# Mutations in a minibinder against a tetracyclin repressor-like domain

A cysteine surrounded by leucine, isoleucine and phenylalanine side chains marked the largely helical site on the target, a bacterial tetracyclin repressor-like C-terminal domain-containing protein. An 85-residue minibinder was modelled against this site.

Target sequence: MAQRQMLWFQEASQNQGMYFKECDVLSLHQPLLKILERGIKEGHFRPLKPFLALTHILSVCLFYFTVHENWKHLTPDIDRLSPEAIEEHIEEAIAFIMAGVKRA

Starting binder sequence: MKKEYERLIKALEEIVESDDDSAVKLAKAVREIILYNRPVTVFNLDQIEKLSEEEFLELVEENAEIGGFKIIGLSLLEQVKAARN

Modelled complex:
């Protein structure tokens, strides 16, 4: 009984992260879009498709958190939510996104 | 959850209005998005068992962009209550 309850709780916690997309896309849309459109207009970014770029950027940032329990099964010795891991994620996400959006 | 995103949106709007170039703005926005979306609600059975029904429902409502979470959370609460009795 206790193990089954813990499994359901873990699924609820994971689903909480999975469903934020409906609210997050609407809530984050305008400020991110302004940054992207300005950078495209000024020639700093390649001529991105703004909605797709927005979606890709959010996915790179946030998919990390939607599967963290699965990562515990794959890499059980590594805390992917430690402050150090989060800083590494931030650095690598910025680098990945910049390589994808900057004009050559 | 709604409070958290209002703070994030405000932080992003300040970045939009800053003097930075667009690449720096985007890097700052990425950092803010990642930091504010860290899982802040880590439930375990001990924490849920200590909450009153009213406190648990408030926690569910704070995270309730997700209808599935609300249903699962209420079912879990009922199971915990049954196990205690």
């Amino acid at each position: 009984m206790a193990q089954r309850q813990m499994l359901w709780f873990q699924e609820a916690s994971q689903n909480q992260g999975m469903y934020f997309k409906e609210c997050d896309v609407l809530s984050l849309h305008q400020p991110l879009l302004k940054i992207l459109e300005r950078g495209i207009k000024e020639g700093h970014f390649r001529p991105l498709k703004p909605f797709l770029a927005l979606t890709h950027i959010l996915s790179v940032c946030l998919f990390y958190f939607t599967v963290h329990e699965n990562w515990k099964h794959l890499t059980p010795d590594i805390d992917r939510l430690s402050p150090e891991a989060i800083e590494e994620h931030i650095e690598e996400a910025i680098a990945f996104i910049m390589a994808g959006v900057k004009r050559a | 959850m709604k409070k958290e995103y209002e703070r994030l949106i405000k932080a992003l709007e300040e970045i939009v209005e800053s003097d930075d170039d667009s690449a720096v703005k985007l890097a700052k926005a990425v950092r803010e998005i990642i930091l504010y979306n860290r899982p802040v609600t880590v439930f375990n059975l001990d924490q849920i068992e200590k909450l009153s029904e009213e406190e648990f429902l408030e926690l569910v409502e704070e995270n309730a962009e997700i209808g599935g979470f609300k249903i699962i959370g209420l079912s879990l609460l009922e199971q915990v209550k049954a196990a205690r009795n």

All structures and binding outcomes were computed predictions, and none was measured. In the starting model, binder helix 2 ran across the target from F45 past C61 to F65, while helix 1 lay against target L28, P31 and I35. A script chose the mutations, and each design was built from and compared with the baseline, the best design up to that point.

## Design 1: A23E and N37L

Both mutations fell in binder helix 2, where A23 only grazed target F45, M98 and K102, and N37 rested on target L62. The design was superior to the starting binder by the score and became the baseline.

The binder shifted, E23 formed a salt bridge with target K102, and L37 contacted target C61, L62 and F65, although binder I33 left L62. Leucine probably suited this nonpolar patch better than an amide, and the charge pair may also have helped, but their contributions could not be separated.

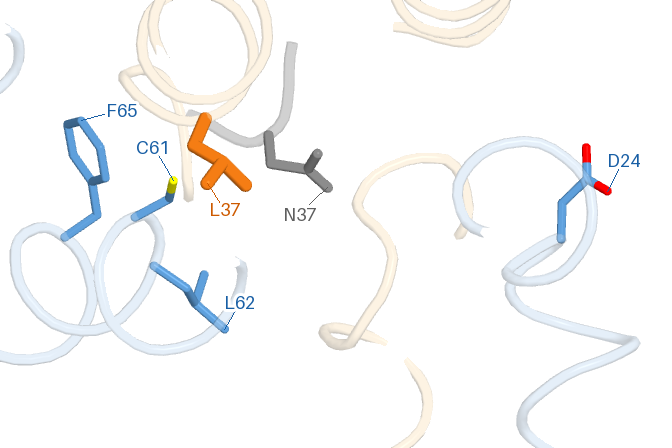
Binder N37L beside target C61, L62 and F65, with the old side chain in gray, the new one in orange and target residues in blue. In every panel, a dashed line is a polar contact in that particular model; only those that persist from model to model count as bonds in the text.

## Design 2: S22R and R38N

In helix 2, binder S22 hydrogen-bonded to target E42 and the G39 backbone and touched F45, while binder R38 lay against target F65 and I86. By the score, the pair was inferior to the baseline, and it was dropped.

In a shifted pose, R22 made a salt bridge with target E42 and touched H44, and N38 still reached target F65 and I86. The bulky arginine may have fitted poorly, or the short asparagine may have covered the nonpolar surface less well.

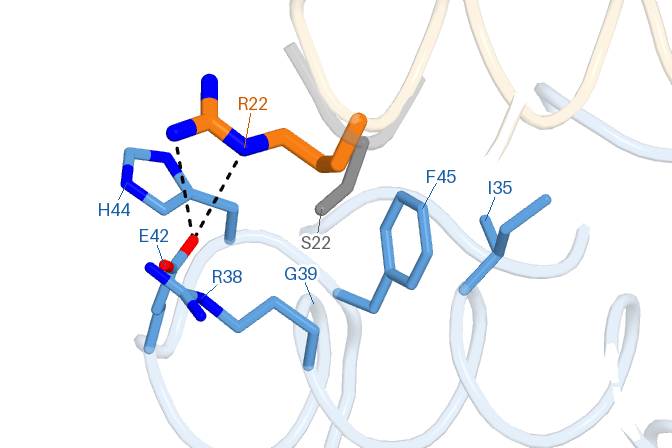
Binder S22R near target G39, E42, H44 and F45.

## Design 3: L12Q and L37N

Binder L12, in helix 1, sat on target P31, and binder L37 covered target C61, L62 and F65. Replacing both with amides proved inferior by the score, so the leucines stayed.

Q12 still met target P31, but N37 kept only target L62 and F65, and binder I71 left target Y19 as the pose moved. Burying polar groups against nonpolar surface was the likely cost. This agreed with a preference for leucine at position 37, without isolating it.

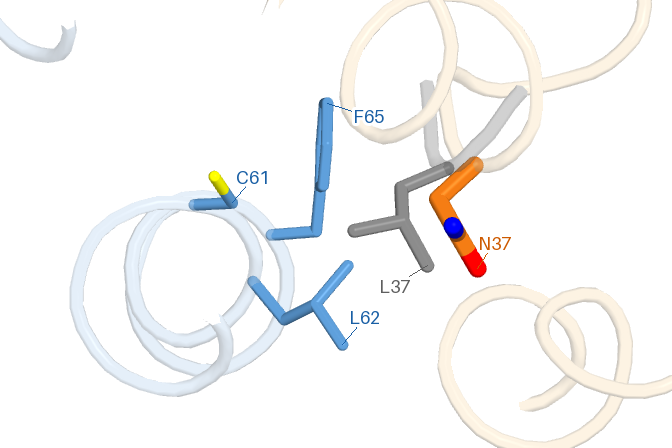
Binder L37N beside target C61, L62 and F65.

## Design 4: S22P and V30I

Binder S22 made hydrogen bonds to target G39 and E42, and V30, further along helix 2, contacted target I94 and I97. The design was comparable to the baseline by the score and was not adopted.

I30 kept the same partners, while P22 traded the hydrogen bonds for packing against target G39, H44 and F45. With a shift in pose, binder D21 and E23 reached target H44, and E23 lost its salt bridge. These gains and losses may have cancelled.

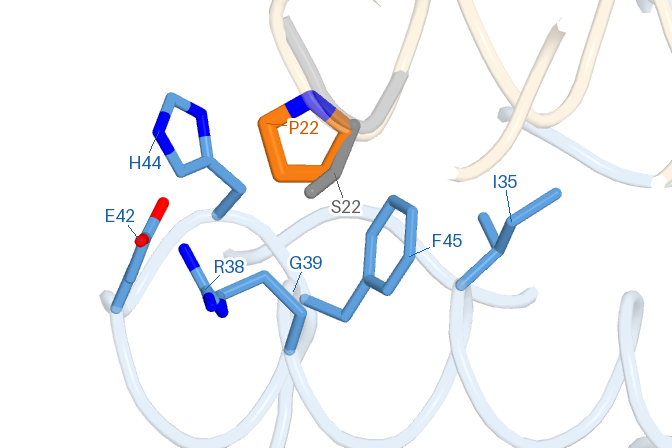
Binder S22P among target G39, E42, H44 and F45.

## Design 5: I72Y and L74F

In binder helix 4, I72 had no stable target contact and L74 touched target Y19. The score was essentially unchanged by the two aromatic replacements, and the baseline stood.

The pose moved, leaving Y72 brushing target T66, F74 on target A12, and binder I71 away from target Y19. The larger rings apparently exchanged one set of peripheral contacts for another.

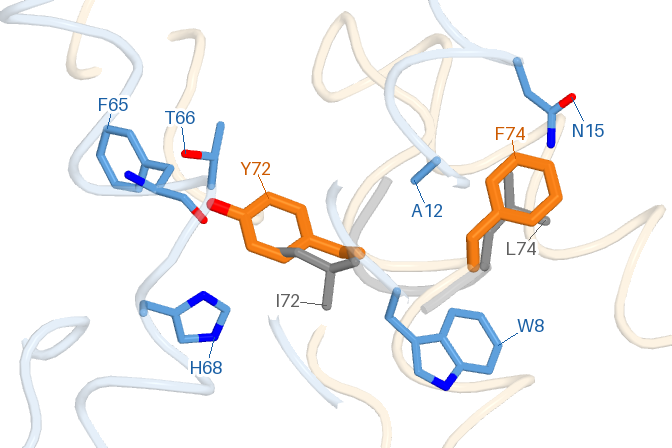
Binder I72Y and L74F near target A12, F65 and T66, with the old binder overlaid on the new pose.

## Design 6: I66Y

Binder I66 lay in a loop and made no lasting contact with the target. Tyrosine there was about level with the baseline by the score and was not kept. Y66 found no regular partner either, which probably explained the lack of effect.

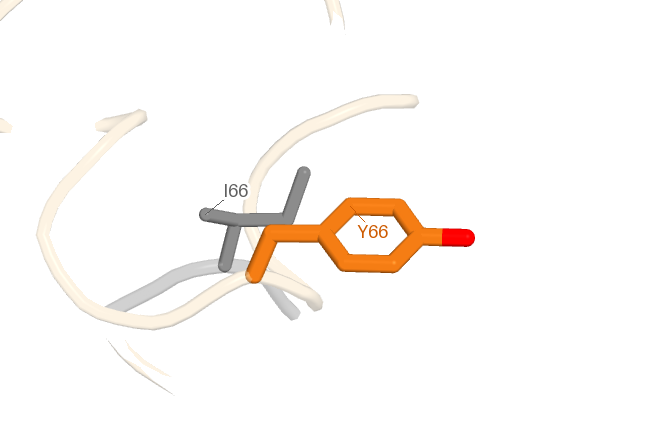
Binder I66Y, with the old binder overlaid on the new pose and no target residue near enough to draw.

## Design 7: S22P

Binder S22, hydrogen-bonded to target G39 and E42, was here mutated alone. By the score, the design was roughly equivalent to the baseline, which was retained.

P22 again settled against target G39, H44 and F45, and binder D21 gained target H44. Binder E23 lost its salt bridge to target K102, and binder I71 left target Y19. The serine's hydrogen bonds thus appeared replaceable, perhaps because the new packing compensated.

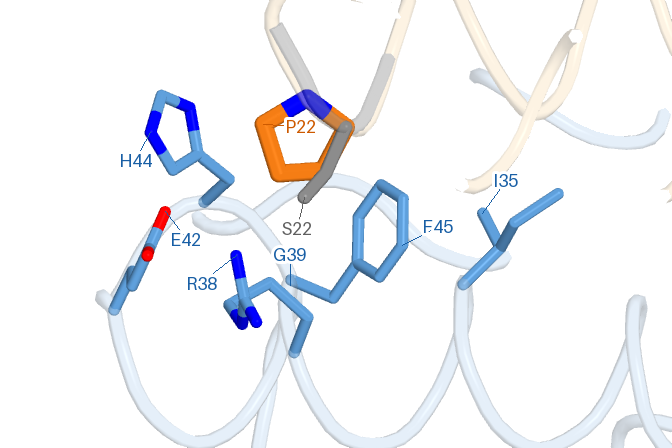
Binder S22P beside target G39, E42, H44 and F45.

## Design 8: I9V

Binder I9, in helix 1, leaned on target S27 and L28. Shortening it to valine made little difference to the score, and isoleucine was kept. V9 only skimmed target S27, suggesting that the lost packing contributed little to predicted binding in this baseline.

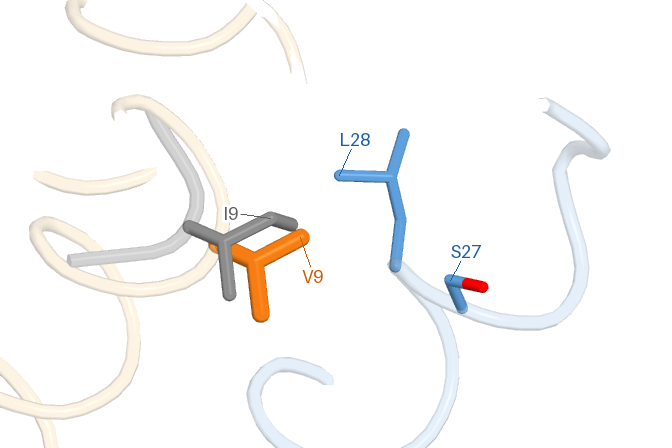
Binder I9V beside target S27 and L28.

## Design 9: I34M

Binder I34 projected from helix 2 among target C61, F65, H89 and I90. Methionine was inferior by the score and was rejected.

M34 kept these partners and added target A93, but the pose shifted, and binder A27, I33 and I71 lost target I94, L58 and Y19, respectively. The longer, more flexible side chain may have fitted this pocket only at the expense of packing elsewhere.

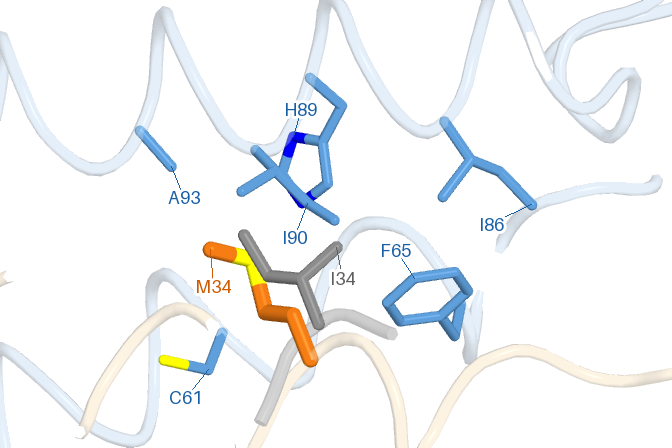
Binder I34M among target C61, F65, H89, I90 and A93.

## Design 10: I72R

Binder I72, in helix 4, had no consistent partner on the target. The arginine design was on a par with the baseline by the score and was not carried forward.

R72 also stayed free of the target, although the pose moved and binder I33 lost target L58. The charge was probably tolerated because it could remain in solvent.

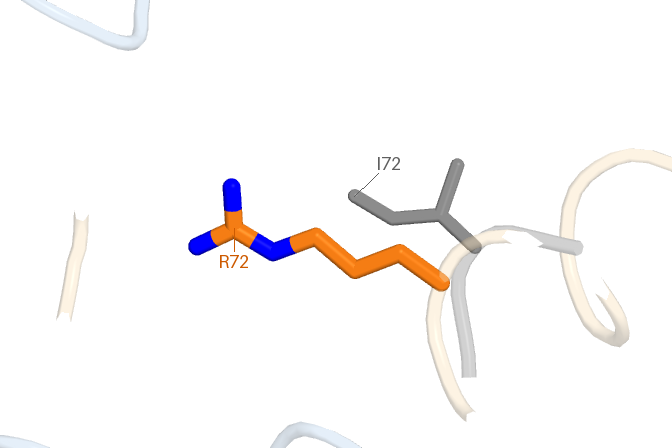
Binder I72R, with the old binder superimposed on the new pose and no target residue close enough to show.

## Design 11: I34S and F43I

In helix 2, binder I34 occupied the pocket formed by target C61, F65, H89 and I90, whereas binder F43 made no persistent target contact. The result was inferior by the score, leaving the baseline in place.

S34 retained only target I90, I43 remained uninvolved, and binder L26 gained target I35. A small polar serine probably left the pocket underfilled, although an effect of F43I on the binder's own fold could not be excluded.

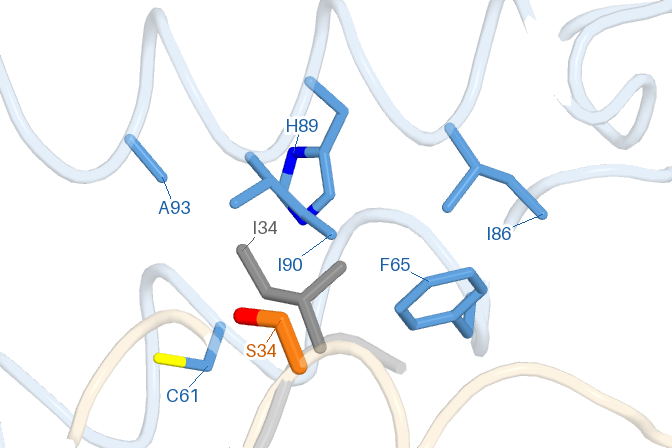
Binder I34S among target C61, F65, H89 and I90.

## Design 12: G67P

Binder G67, in a loop, made only glancing contact with target C23. The proline design was far superior by the score and became the baseline, adding G67P to A23E and N37L.

P67 nestled against target V25 and L28. As the pose shifted, binder R38 gained packing and a backbone hydrogen bond at target L81, and binder T41 reached target F65. Proline supplies a nonpolar ring and restricts a backbone that glycine leaves flexible, so it may have both covered this patch and steadied a better orientation of the binder.

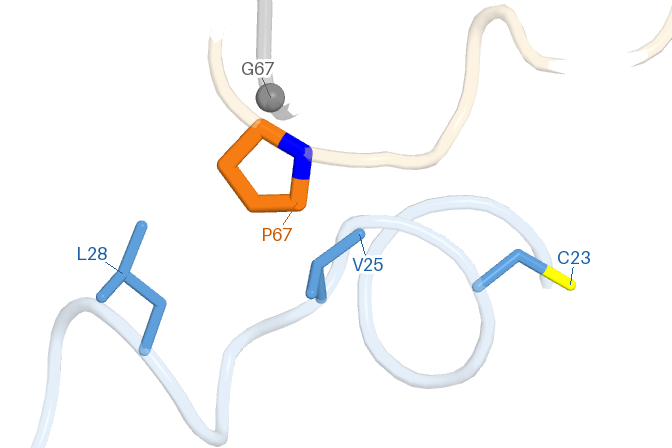
Binder G67P beside target C23, V25 and L28.

## Design 13: I34L

In the new baseline, binder I34 still contacted target C61, F65, H89 and I90. Its isomer leucine was far inferior by the score and was discarded.

L34 lost target F65 and the pose changed. Binder A27 and V30 left target I94 and C61, respectively, and binder R38 lost its hydrogen bond to target L81. New contacts from binder Y5 and L26 evidently did not compensate. Together with the methionine and serine results, this suggested that the pocket favored isoleucine's β-branched shape as well as its hydrophobicity.

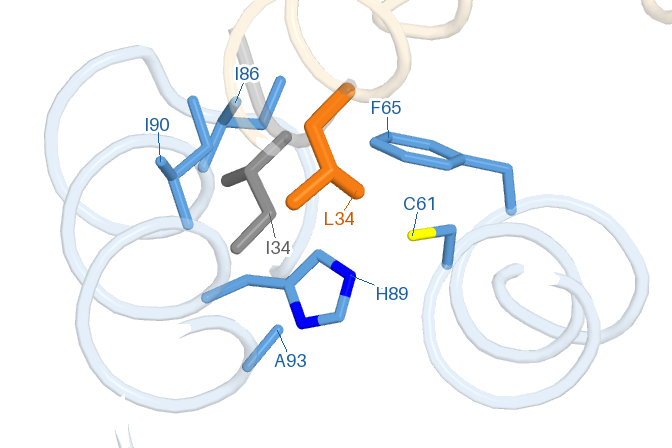
Binder I34L among target C61, F65, H89 and I90.

## Design 14: L26R and R31N

In helix 2, binder L26 lay against target F45, I57 and M98, while binder R31 formed a salt bridge with target E87 and touched I90. By the score, this design was far inferior, and the baseline was kept.

The variant could not be placed reliably on the target, so its contacts were unknown. Putting a charge into a hydrophobic cluster and removing a salt bridge were both plausible causes.

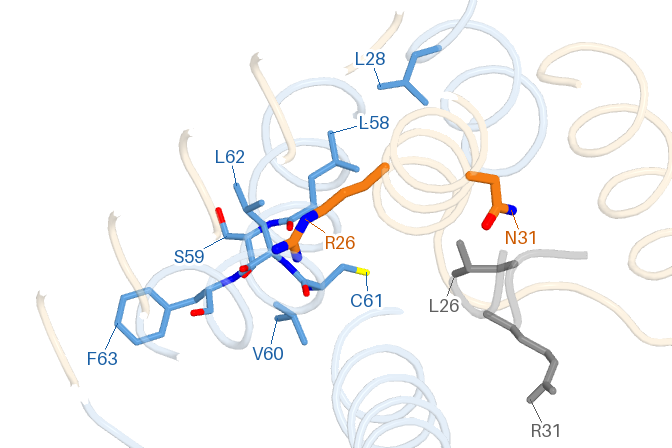
The binder with L26R and R31N laid onto the earlier design's pose, with target L28, L58, C61 and L62 among the residues drawn.

## Design 15: I71R and L76F

In helix 4, binder I71 now rested on target L62, and binder L76 lightly brushed target F65, T66, H68 and E69. The double mutation was far inferior by the score and was not retained.

R71 had no stable partner, and F76 met target Q5. In the altered pose, binder I72 lost target L62 and F65 and binder L45 lost target E69, while contacts formed at target Y19 and D24. Arginine may have pulled helix 4 off the nonpolar surface, although the larger F76 could also have displaced it.

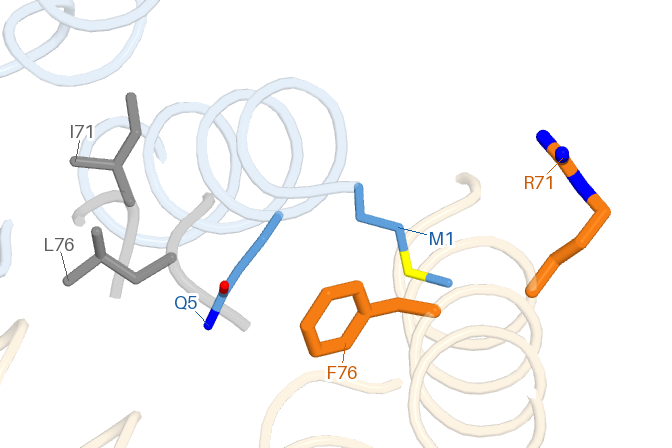
Binder L76F and I71R with target M1 and Q5, the old binder overlaid on the new pose.

## Design 16: Y5V and R31L

Binder Y5, in helix 1, hydrogen-bonded to target S27, and binder R31, in helix 2, paired with target E87 while touching I90. The design was far inferior to the baseline by the score, and neither mutation was kept.

V5 scarcely reached target C23, and L31 held target I90 without the salt bridge. The pose shifted, separating binder R38 from target L81 and binder L45 from target E69. Loss of either polar interaction could have been responsible. Both designs lacking R31 fared poorly, but each carried a second mutation.

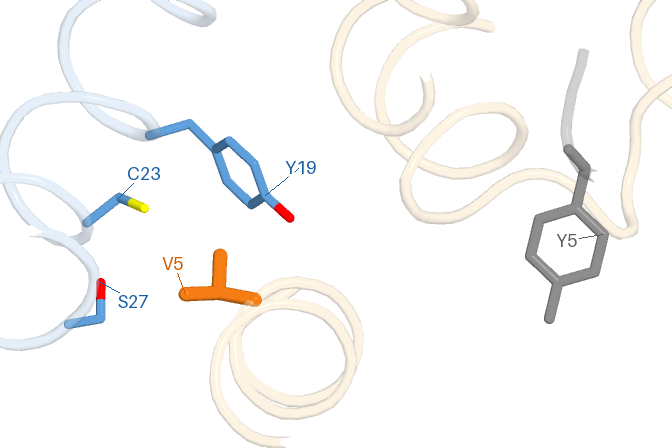
Binder Y5V near target Y19, C23 and S27, with the old binder overlaid on the new pose.

## The resulting binder

Design 12, carrying A23E, N37L and G67P, was the best overall. It was far superior to the starting binder by the score, and its interface was predicted with confidence.

Final binder sequence: MKKEYERLIKALEEIVESDDDSEVKLAKAVREIILYLRPVTVFNLDQIEKLSEEEFLELVEENAEIPGFKIIGLSLLEQVKAARN

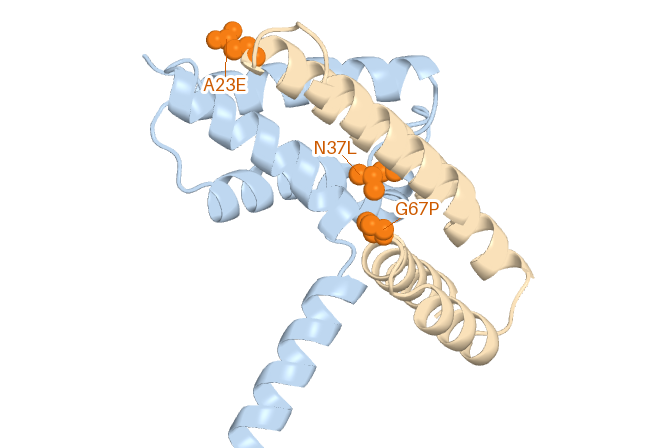
The whole final complex, with the target in pale blue, the binder in pale orange and the side chains changed by A23E, N37L and G67P as orange spheres.

## What the predictions favored

The predictions favored a hydrophobic face on binder helix 2, with L26, V30, I34 and L37 covering the target from F45 through C61 to F65. The clearest preferences, each isolated by single mutations, were isoleucine at binder position 34 and proline at loop position 67, against target V25 and L28.

Paired mutations gave less direct support for nonpolar side chains at binder positions 12, 26, 37 and 71. The same held for the flanking polar contacts, in which binder Y5, E23, R31 and R38 met target S27, K102, E87 and the L81 backbone, respectively. Binder Q79 also hydrogen-bonded to the target backbone at T66, E69 and N70, but was never varied.

Binder positions 9, 22, 30, 66, 72 and 74 tolerated certain replacements without gain, though all were tested before G67P changed the pose. The predictions disfavored designs that put charged or polar residues on the hydrophobic contacts, removed the salt bridge to target E87, or reshaped the side chain at binder position 34, even to leucine.